User: The target is a 1,4-alpha-glucan branching enzyme from Bacteroidota, possibly just one domain of it.

Target sequence: METSKQTSNHQQIKQWAEERNGVPTRIKGTGNSTSDGVLRIHFPEHSNADDFEEISWDDFFETFDDKNLNFLYQDEKEDGETSTFHKFVNKD

Starting nanobody, numbered sequentially along the chain: QVQLQESGGGLVQAGGSLRLSCAASGSISRMLIVDWDRQAPGKQRELVATILGSGNTLYADSVKGRFTISRDNAKNTVYLQMNSLKPEDTAVYYCNANVLLSSGRLLEYWGQGTQVTVSS

This is the structural model for those sequences.
């Protein structure tokens, strides 16, 4: 059984996402005039963007750091295909 | 304190149905974003379904047309209706949610999981 990987490295997260055509987003209705909001990497090839507000990587990582998050991710699925599974978890 | 509790798992024969629940308790205003994931023994965790604050839903290709995610805001509960179950659906099903608290904070919570076993 392969466990998911974790990282807080911004460039590593950006590279993982961009290799998969993922874009940095916040879920609409969860942010305000501060950098708060629920972060997601949105994959346009998998779903429409109706609920996702695209933001800059700078704004994405500002929120990521402010919330003291780690990025939990998988590189490949069980069949060897590229995985887009990811979660944002508290460092504790 | 907020807690998420999954329920509704069990043993069912192929072709059957189950309805999973993910209920949030505590000082909660509403559940805004809820994911159902699953993990079979010896397999990686995978996303099954998502319901967003808008009510829009997303599904993994492997479950489209068979599973339906829904939300009852009055009960602070999200459901996963699983129809036409197959042995490959056997897994522990987990919910995780971004919950708007009565205080106005938006925090993420994880459930403990519920076992679904589909016999052939």
């Amino acid at each position: 059984m392969e466990t998911s990987k974790q990282t807080s490295n911004h460039q590593q997260i950006k590279q993982w996402a961009e290799e998969r055509n993922g874009v940095p987003t916040r879920i609409k209705g969860t942010g305000n005039s501060t950098s708060d909001g629920v972060l997601r990497i949105h994959f346009p090839e998998h779903s429409n963007a109706d609920d996702f507000e695209e933001i800059s990587w700078d704004d994405f990582f500002e929120t990521f750091d402010d919330k003291n998050l780690n990025f939990l991710y998988q590189d490949e699925k069980e069949d060897g295909e590229t995985s887009t599974f990811h979660k944002f978890v508290n460092k504790d | 304190q907020v807690q998420l509790q999954e329920s509704g798992g069990g043993l069912v024969q192929a072709g059957g149905s189950l309805r999973l629940s993910c209920a949030a308790s505590g000082s909660i205003s509403r559940m805004l974003i809820v994911d159902w994931d699953r993990q079979a023994p010896g397999k990686q965790r995978e996303l099954v379904a998502t319901i967003l604050g808008s009510g829009n839903t997303l599904y993994a290709d492997s479950v489209k047309g068979r599973f339906t995610i829904s939300r009852d805001n009055a009960k602070n509960t999200v459901y996963l209706q699983m129809n036409s179950l197959k042995p490959e659906d056997t897994a522990v099903y987990y919910c995780n949610a971004n919950v708007l608290l009565s205080s106005g904070r938006l925090l993420e919570y994880w459930g403990q999981g519920t076992q679904v076993t589909v016999s052939s």

All structures and outcomes here are computed predictions, not laboratory measurements.

What does I33V+L106N do to the nanobody?

Expert: It is predicted to be helpful, and this design becomes the current lead. In CDR1, Val33 rests against target Ile27 and Val38, just as isoleucine does. In CDR3, Leu106 lies against target Thr30 and Val38, whereas Asn106 hydrogen-bonds to target Lys67 and the backbone of Asp36. The edits arrive together, so neither can take the credit.

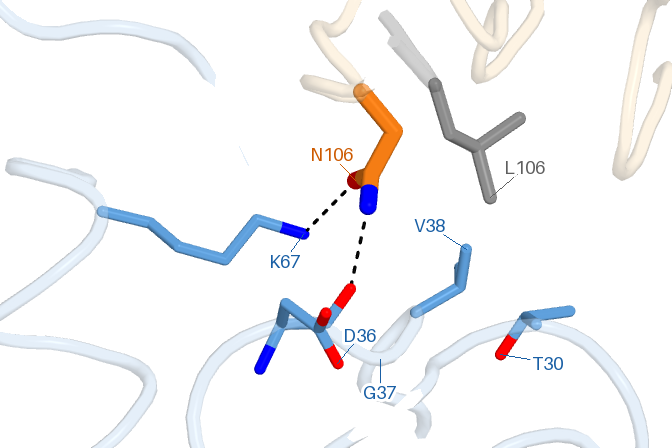
L106N near target Thr30, Asp36, Val38 and Lys67, with the old side chain gray, the new one orange and target residues blue. Each close-up shows one of several predicted models, with close polar atoms joined by dashes; the text follows the consensus of the predictions, so the two can differ.

User: What about adding E108F in CDR3?

Expert: The prediction is helpful, so Phe108 joins the current lead. Glu108 offers only a backbone hydrogen bond to target Asn90. Phenylalanine keeps that bond and lays its ring against target Lys87 and Val89. The valine and the lysine's hydrocarbon stem probably suit a nonpolar ring better than a carboxylate.

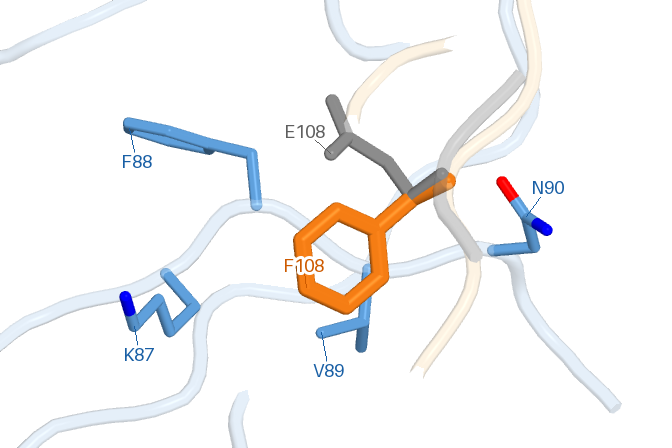
E108F beside target Lys87, Val89 and Asn90.

User: And F108V at the same position?

Expert: That is predicted to be harmful, and Phe108 stays. The backbone bond to target Asn90 survives, but the contacts with Lys87 and Val89 go, and binder Trp110 loses target Leu72. Valine is nonpolar too, but seems too short to cover this strand.

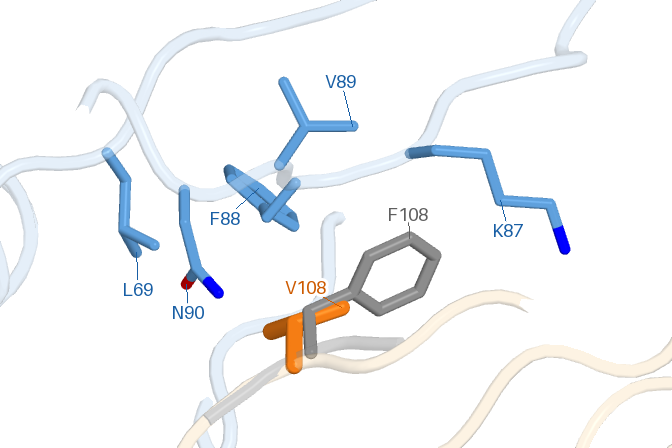
F108V beside target Lys87, Val89 and Asn90.

User: How does L58V+N98Y fare?

Expert: The pair is predicted to be harmful and is dropped. In CDR2, shortening Leu58 removes its contact with target Phe52. In CDR3, Tyr98 keeps the asparagine's contact with target Val38 and also reaches Phe88, hydrogen-bonding to its backbone. Meanwhile, binder Asn96 loses target Lys87. The bulky ring may unsettle its neighbors, though either edit could be responsible.

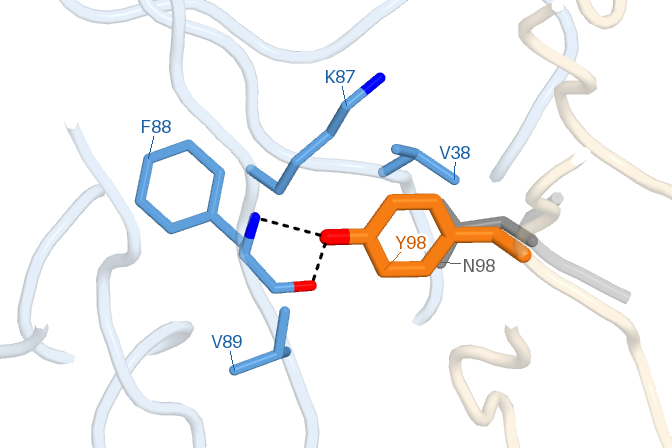
N98Y near target Val38 and Phe88.

User: What happens with L52M+N106L?

Expert: This is predicted to be harmless but no gain, so the current lead stands. In CDR2, Met52 keeps the leucine's contacts with target Ile27 and Asp51 and adds target Phe52. Binder residue 106 trades its backbone hydrogen bond to target Lys67 for contact with Gly37 and Val38, perhaps an even exchange.

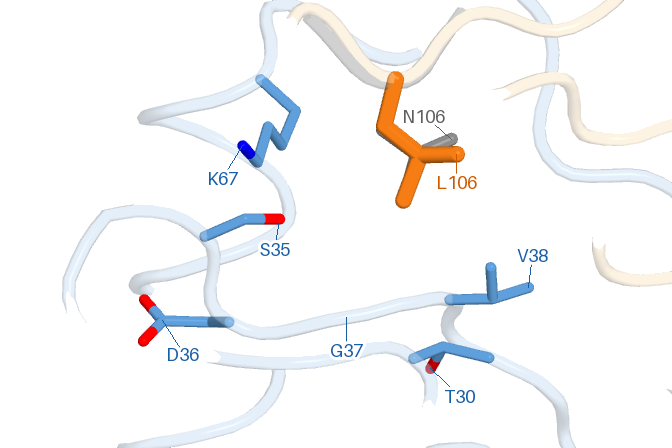
N106L near target Gly37, Val38 and Lys67.

User: And L58V+L107I?

Expert: The predicted effect is neutral, and neither edit is kept. Val58 again loses target Phe52, while CDR3 residue 107 only grazes target Asn90 as either leucine or isoleucine. The Phe52 contact looks dispensable, which makes Tyr98 the likelier culprit in the earlier pairing with Val58.

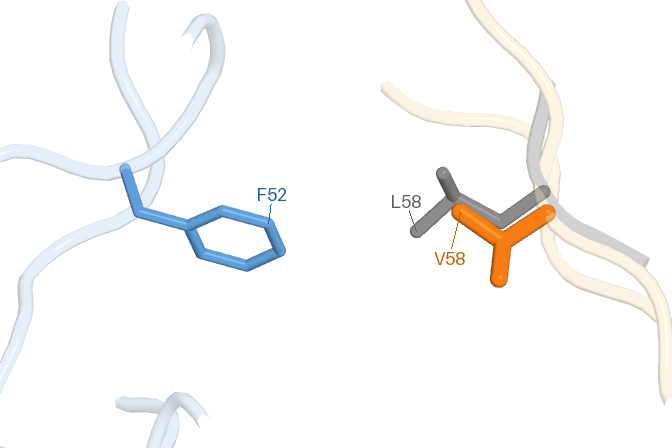
L58V near target Phe52.

User: What does N106V+F108E do?

Expert: It comes out as harmful in the prediction, leaving the current lead unchanged. Val106 retains the backbone hydrogen bond to target Lys67. Glu108, however, gives up the ring's contacts with target Lys87 and Val89 and merely brushes Phe88 and Asn90. Losing the ring is the probable cause, given the earlier single edits there.

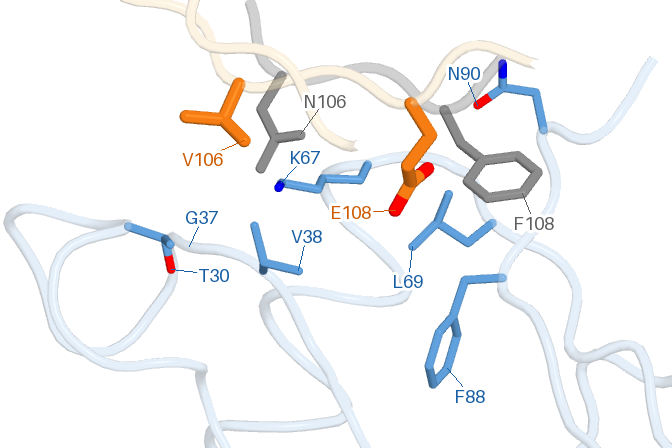
N106V+F108E near target Lys67, Phe88 and Asn90.

User: How about N106M+F108K?

Expert: These edits are predicted to be harmful and are set aside. Met106 swaps the bond to target Lys67 for contact with Thr30 and Gly37. Lys108 loses the phenylalanine's contacts and brings a positive charge close to target Arg40. Repulsion may add to the cost of the missing ring, though methionine's share is unknown.

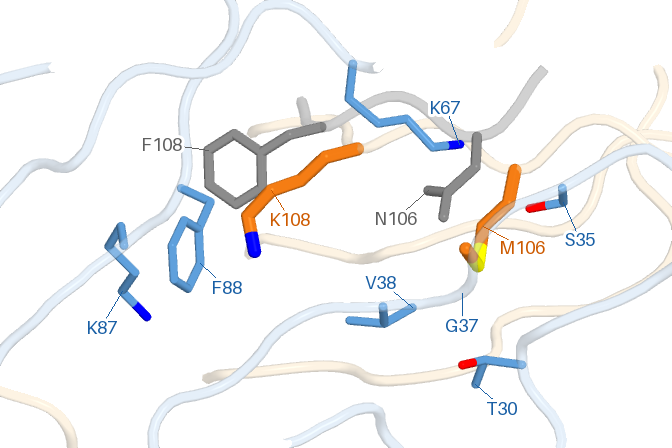
N106M+F108K near target Thr30, Gly37, Lys67 and Lys87.

User: What does L52M do alone?

Expert: By itself it is predicted to be harmless, with no advantage, so Leu52 stays. Both side chains touch target Ile27 and Asp51, as might be expected of similarly sized nonpolar residues. This suggests that N106L was also roughly neutral when the two were paired.

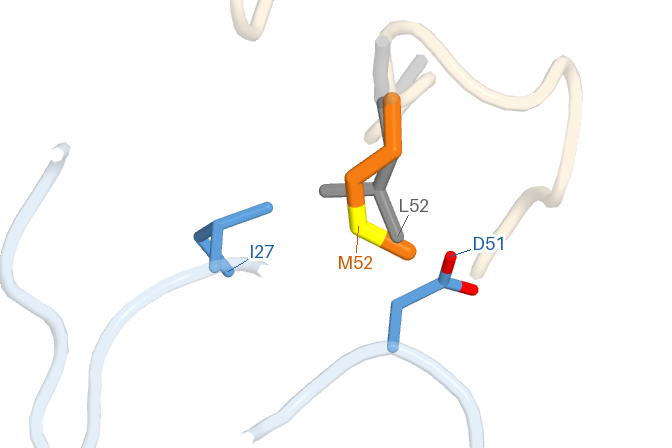
L52M beside target Ile27 and Asp51.

User: And D35L in CDR1?

Expert: This edit is predicted to be very harmful and is rejected. Asp35 forms salt bridges with both target Arg40 and Lys87. With leucine, the nanobody has no reliably placed binding position, so new contacts cannot be described. A carboxylate pairing with those two positive charges appears to anchor the interface.

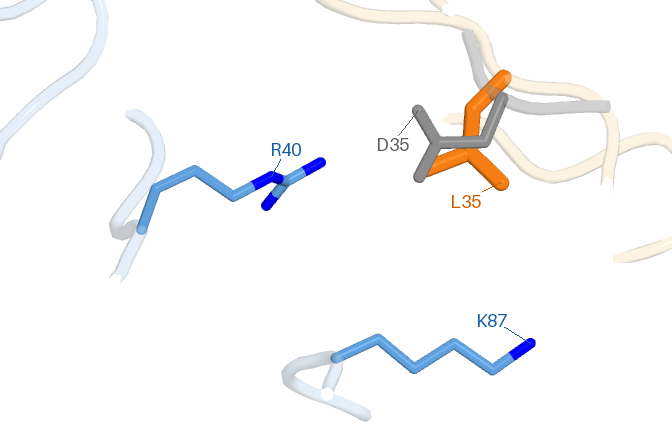
D35L with target Arg40 and Lys87.

User: What comes of L100R+N106L in CDR3?

Expert: Together they are predicted to be helpful, and both enter the current lead. Leu100 has no consistent target contact, but Arg100 forms a salt bridge with target Asp36 and a hydrogen bond to the Thr30 backbone, despite approaching the positive Lys67. Leu106 again exchanges the Lys67 bond for target Gly37 and Val38. That exchange looked neutral before, so arginine is the likelier contributor, although it is not tested alone.

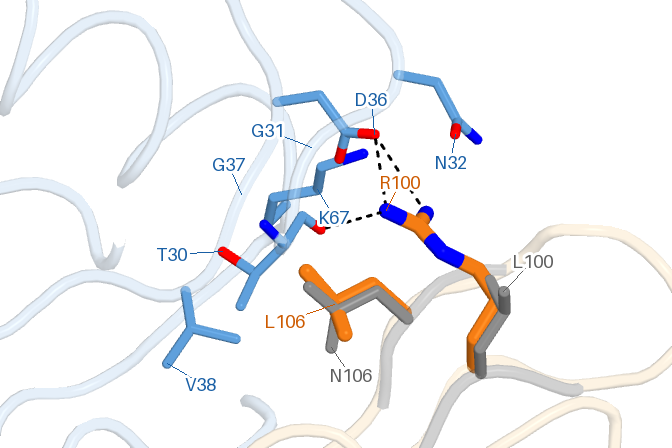
L100R+N106L near target Thr30, Asp36, Gly37, Val38 and Lys67.

User: What about S54Q in CDR2?

Expert: Harmless is the prediction, without improvement, and Ser54 remains. Serine hydrogen-bonds to target Asp51, while the longer glutamine leans on target Lys28 instead. Binder Leu52 also picks up target Phe52. The new contacts may offset the lost bond.

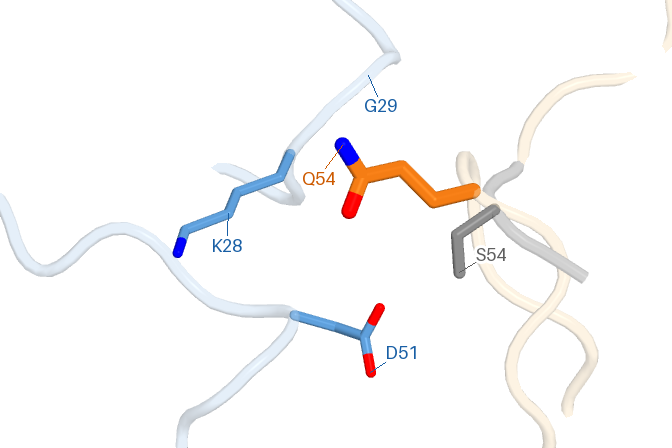
S54Q near target Lys28 and Asp51.

User: How does V33I+F108Y turn out?

Expert: It is predicted to be very harmful, so the current lead holds. Ile33 touches target Ile27 and Val38 as valine does. Tyr108 keeps the phenylalanine's contacts and adds target Phe88. Elsewhere, binder Leu32, Leu52 and Leu58 lose target Val38, Ile27 and Phe52, respectively. That hints at a shifted fit, but the edited residues' own contacts do not explain the drop.

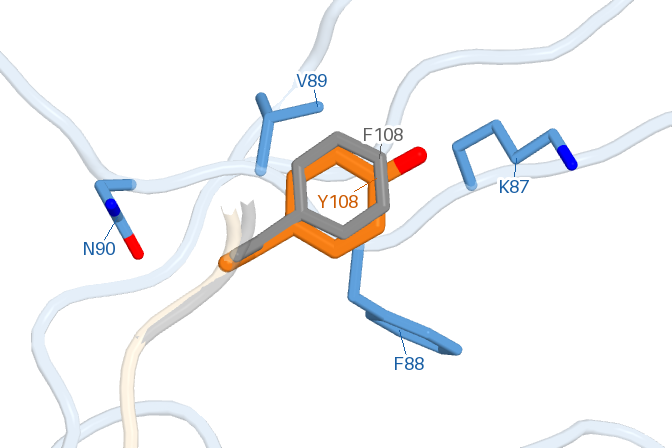
F108Y beside target Lys87, Phe88, Val89 and Asn90.

User: And N98S+L107V?

Expert: The prediction is strongly harmful, and both are discarded. Ser98 still touches target Val38, while Val107 weakens the leucine's contact with target Asn90. Binder Phe108 also comes away from target Lys87 and Val89. The smaller side chains may support CDR3 less well, but their effects cannot be separated.

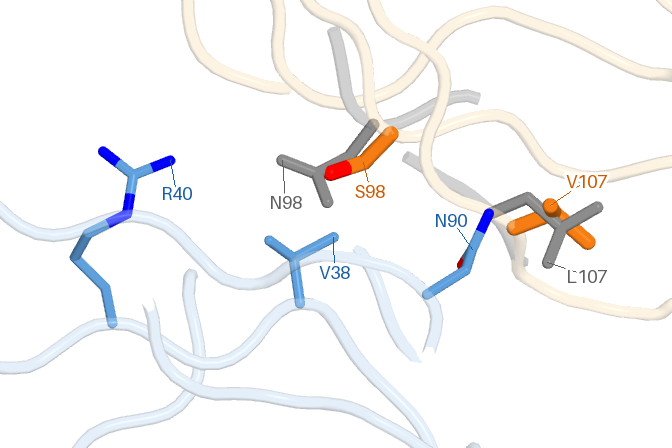
N98S+L107V near target Val38 and Asn90.

User: What does F108Y do on its own?

Expert: Even alone it is predicted to be very harmful, so Phe108 stays. Tyrosine keeps the backbone bond to target Asn90 but leaves Lys87 and Val89 for Leu69 and Phe88, hydrogen-bonding to the Leu39 backbone. Its hydroxyl may be hard to accommodate, though the ring's contacts differ between the two tyrosine designs. This edit could account for the earlier drop without any contribution from V33I.

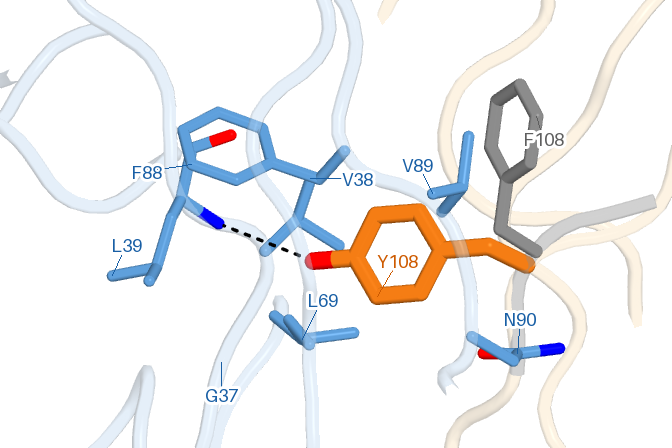
F108Y near target Leu39, Leu69, Phe88 and Val89.

User: What about N56D+N98P?

Expert: This design is not kept, as the edits are predicted to be very harmful. In CDR2, Asn56 hydrogen-bonds to target Asp51, whereas Asp56 loses that bond and sets two negative charges side by side. Pro98 still touches target Val38 but may distort the CDR3 backbone, and binder Phe108 loses target Lys87. Either edit could be costly.

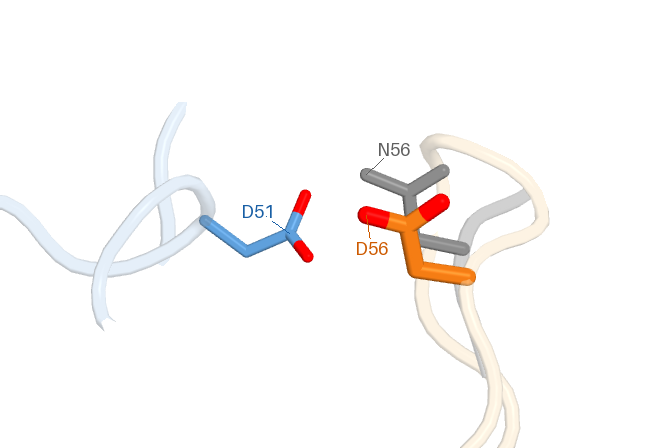
N56D beside target Asp51.

User: And L32T+V33P in CDR1?

Expert: A harmful effect is predicted, and the current lead is retained. Leu32 sits against target Thr30 and Val38, which the shorter threonine hardly reaches. Pro33 preserves contact with target Ile27 and Val38, but has no backbone NH and restricts the loop's shape. Reduced nonpolar contact, backbone strain or both may be responsible.

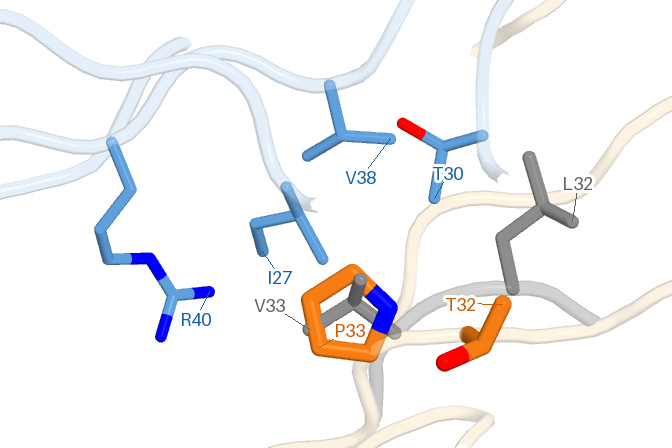
L32T+V33P near target Ile27, Thr30 and Val38.

User: What does F108E do to the current lead?

Expert: It is predicted to be very harmful and is not adopted. Glutamate keeps only the backbone bond to target Asn90, losing Lys87 and Val89. Binder Leu107 and Leu32 also lose target Asn90 and Val38, respectively. No salt bridge to Lys87 appears, which supports the idea that this site favors a nonpolar ring over a charge.

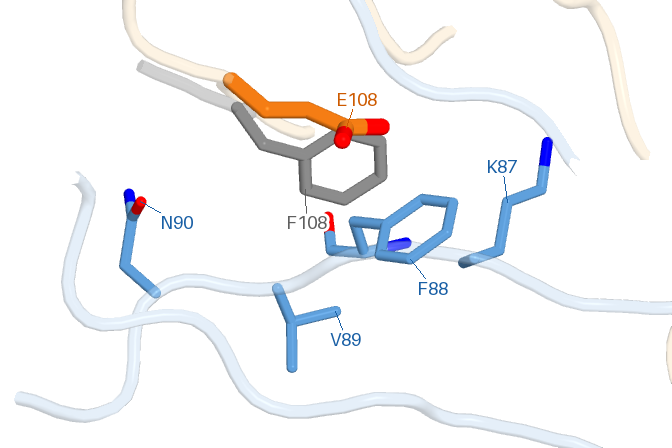
F108E beside target Lys87, Val89 and Asn90.

User: How does L52F fare?

Expert: It is predicted to be harmless but no better, so Leu52 stays. The new ring keeps target Ile27 and Asp51 and adds target Phe52. Binder Asn98 gains a hydrogen bond to target Arg40, while framework Gln44 and Trp110 lose some contacts. The position seems tolerant of different large nonpolar side chains.

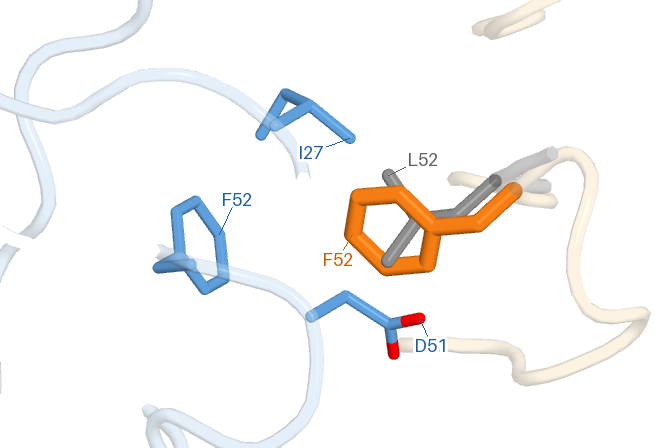
L52F beside target Ile27, Asp51 and Phe52.

User: Which design is best overall, and what does this target want from a binder?

Expert: The best carries I33V+L100R+E108F, with residue 106 back at its original leucine. It is predicted to bind far better than the starting nanobody, with a confidently modelled interface.

Its sequence is: QVQLQESGGGLVQAGGSLRLSCAASGSISRMLVVDWDRQAPGKQRELVATILGSGNTLYADSVKGRFTISRDNAKNTVYLQMNSLKPEDTAVYYCNANVRLSSGRLLFYWGQGTQVTVSS

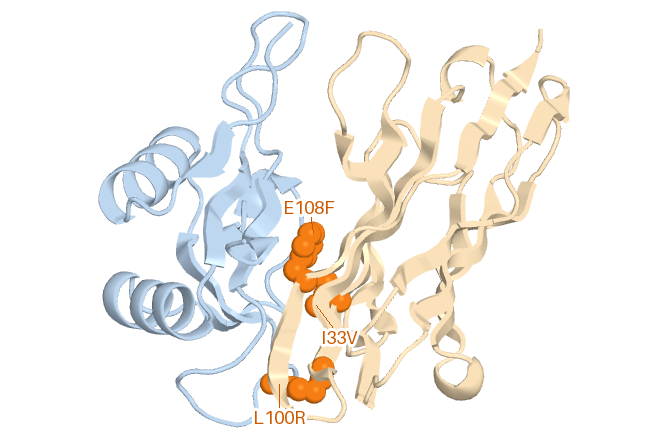
The whole final complex, with the target pale blue, the binder pale orange and side chains that differ from the start as orange spheres.

The predictions favor two features most clearly: binder Asp35 pairing with target Arg40 and Lys87, and binder Phe108 lying against target Lys87 and Val89. They also appear to favor binder Arg100 reaching target Asp36. Nonpolar binder Leu32, Val33 and Leu106 surround target Val38, and binder Asn56 offers a neutral hydrogen-bond partner to target Asp51. Framework Asp37, Lys43, Gln44, Arg45 and Trp110 also contact the target, but no edit tests their importance.

There is latitude at binder position 52 for leucine, methionine or phenylalanine, and at 54 for serine or glutamine. Position 106 seems to accept leucine or asparagine.

The predictions argue against making Asp35 nonpolar, and against replacing Phe108 with a small residue, a charged one or even tyrosine. On weaker evidence from paired edits, they also disfavor an acid facing target Asp51, shortening binder Leu32, proline at 33, and changing binder Asn98.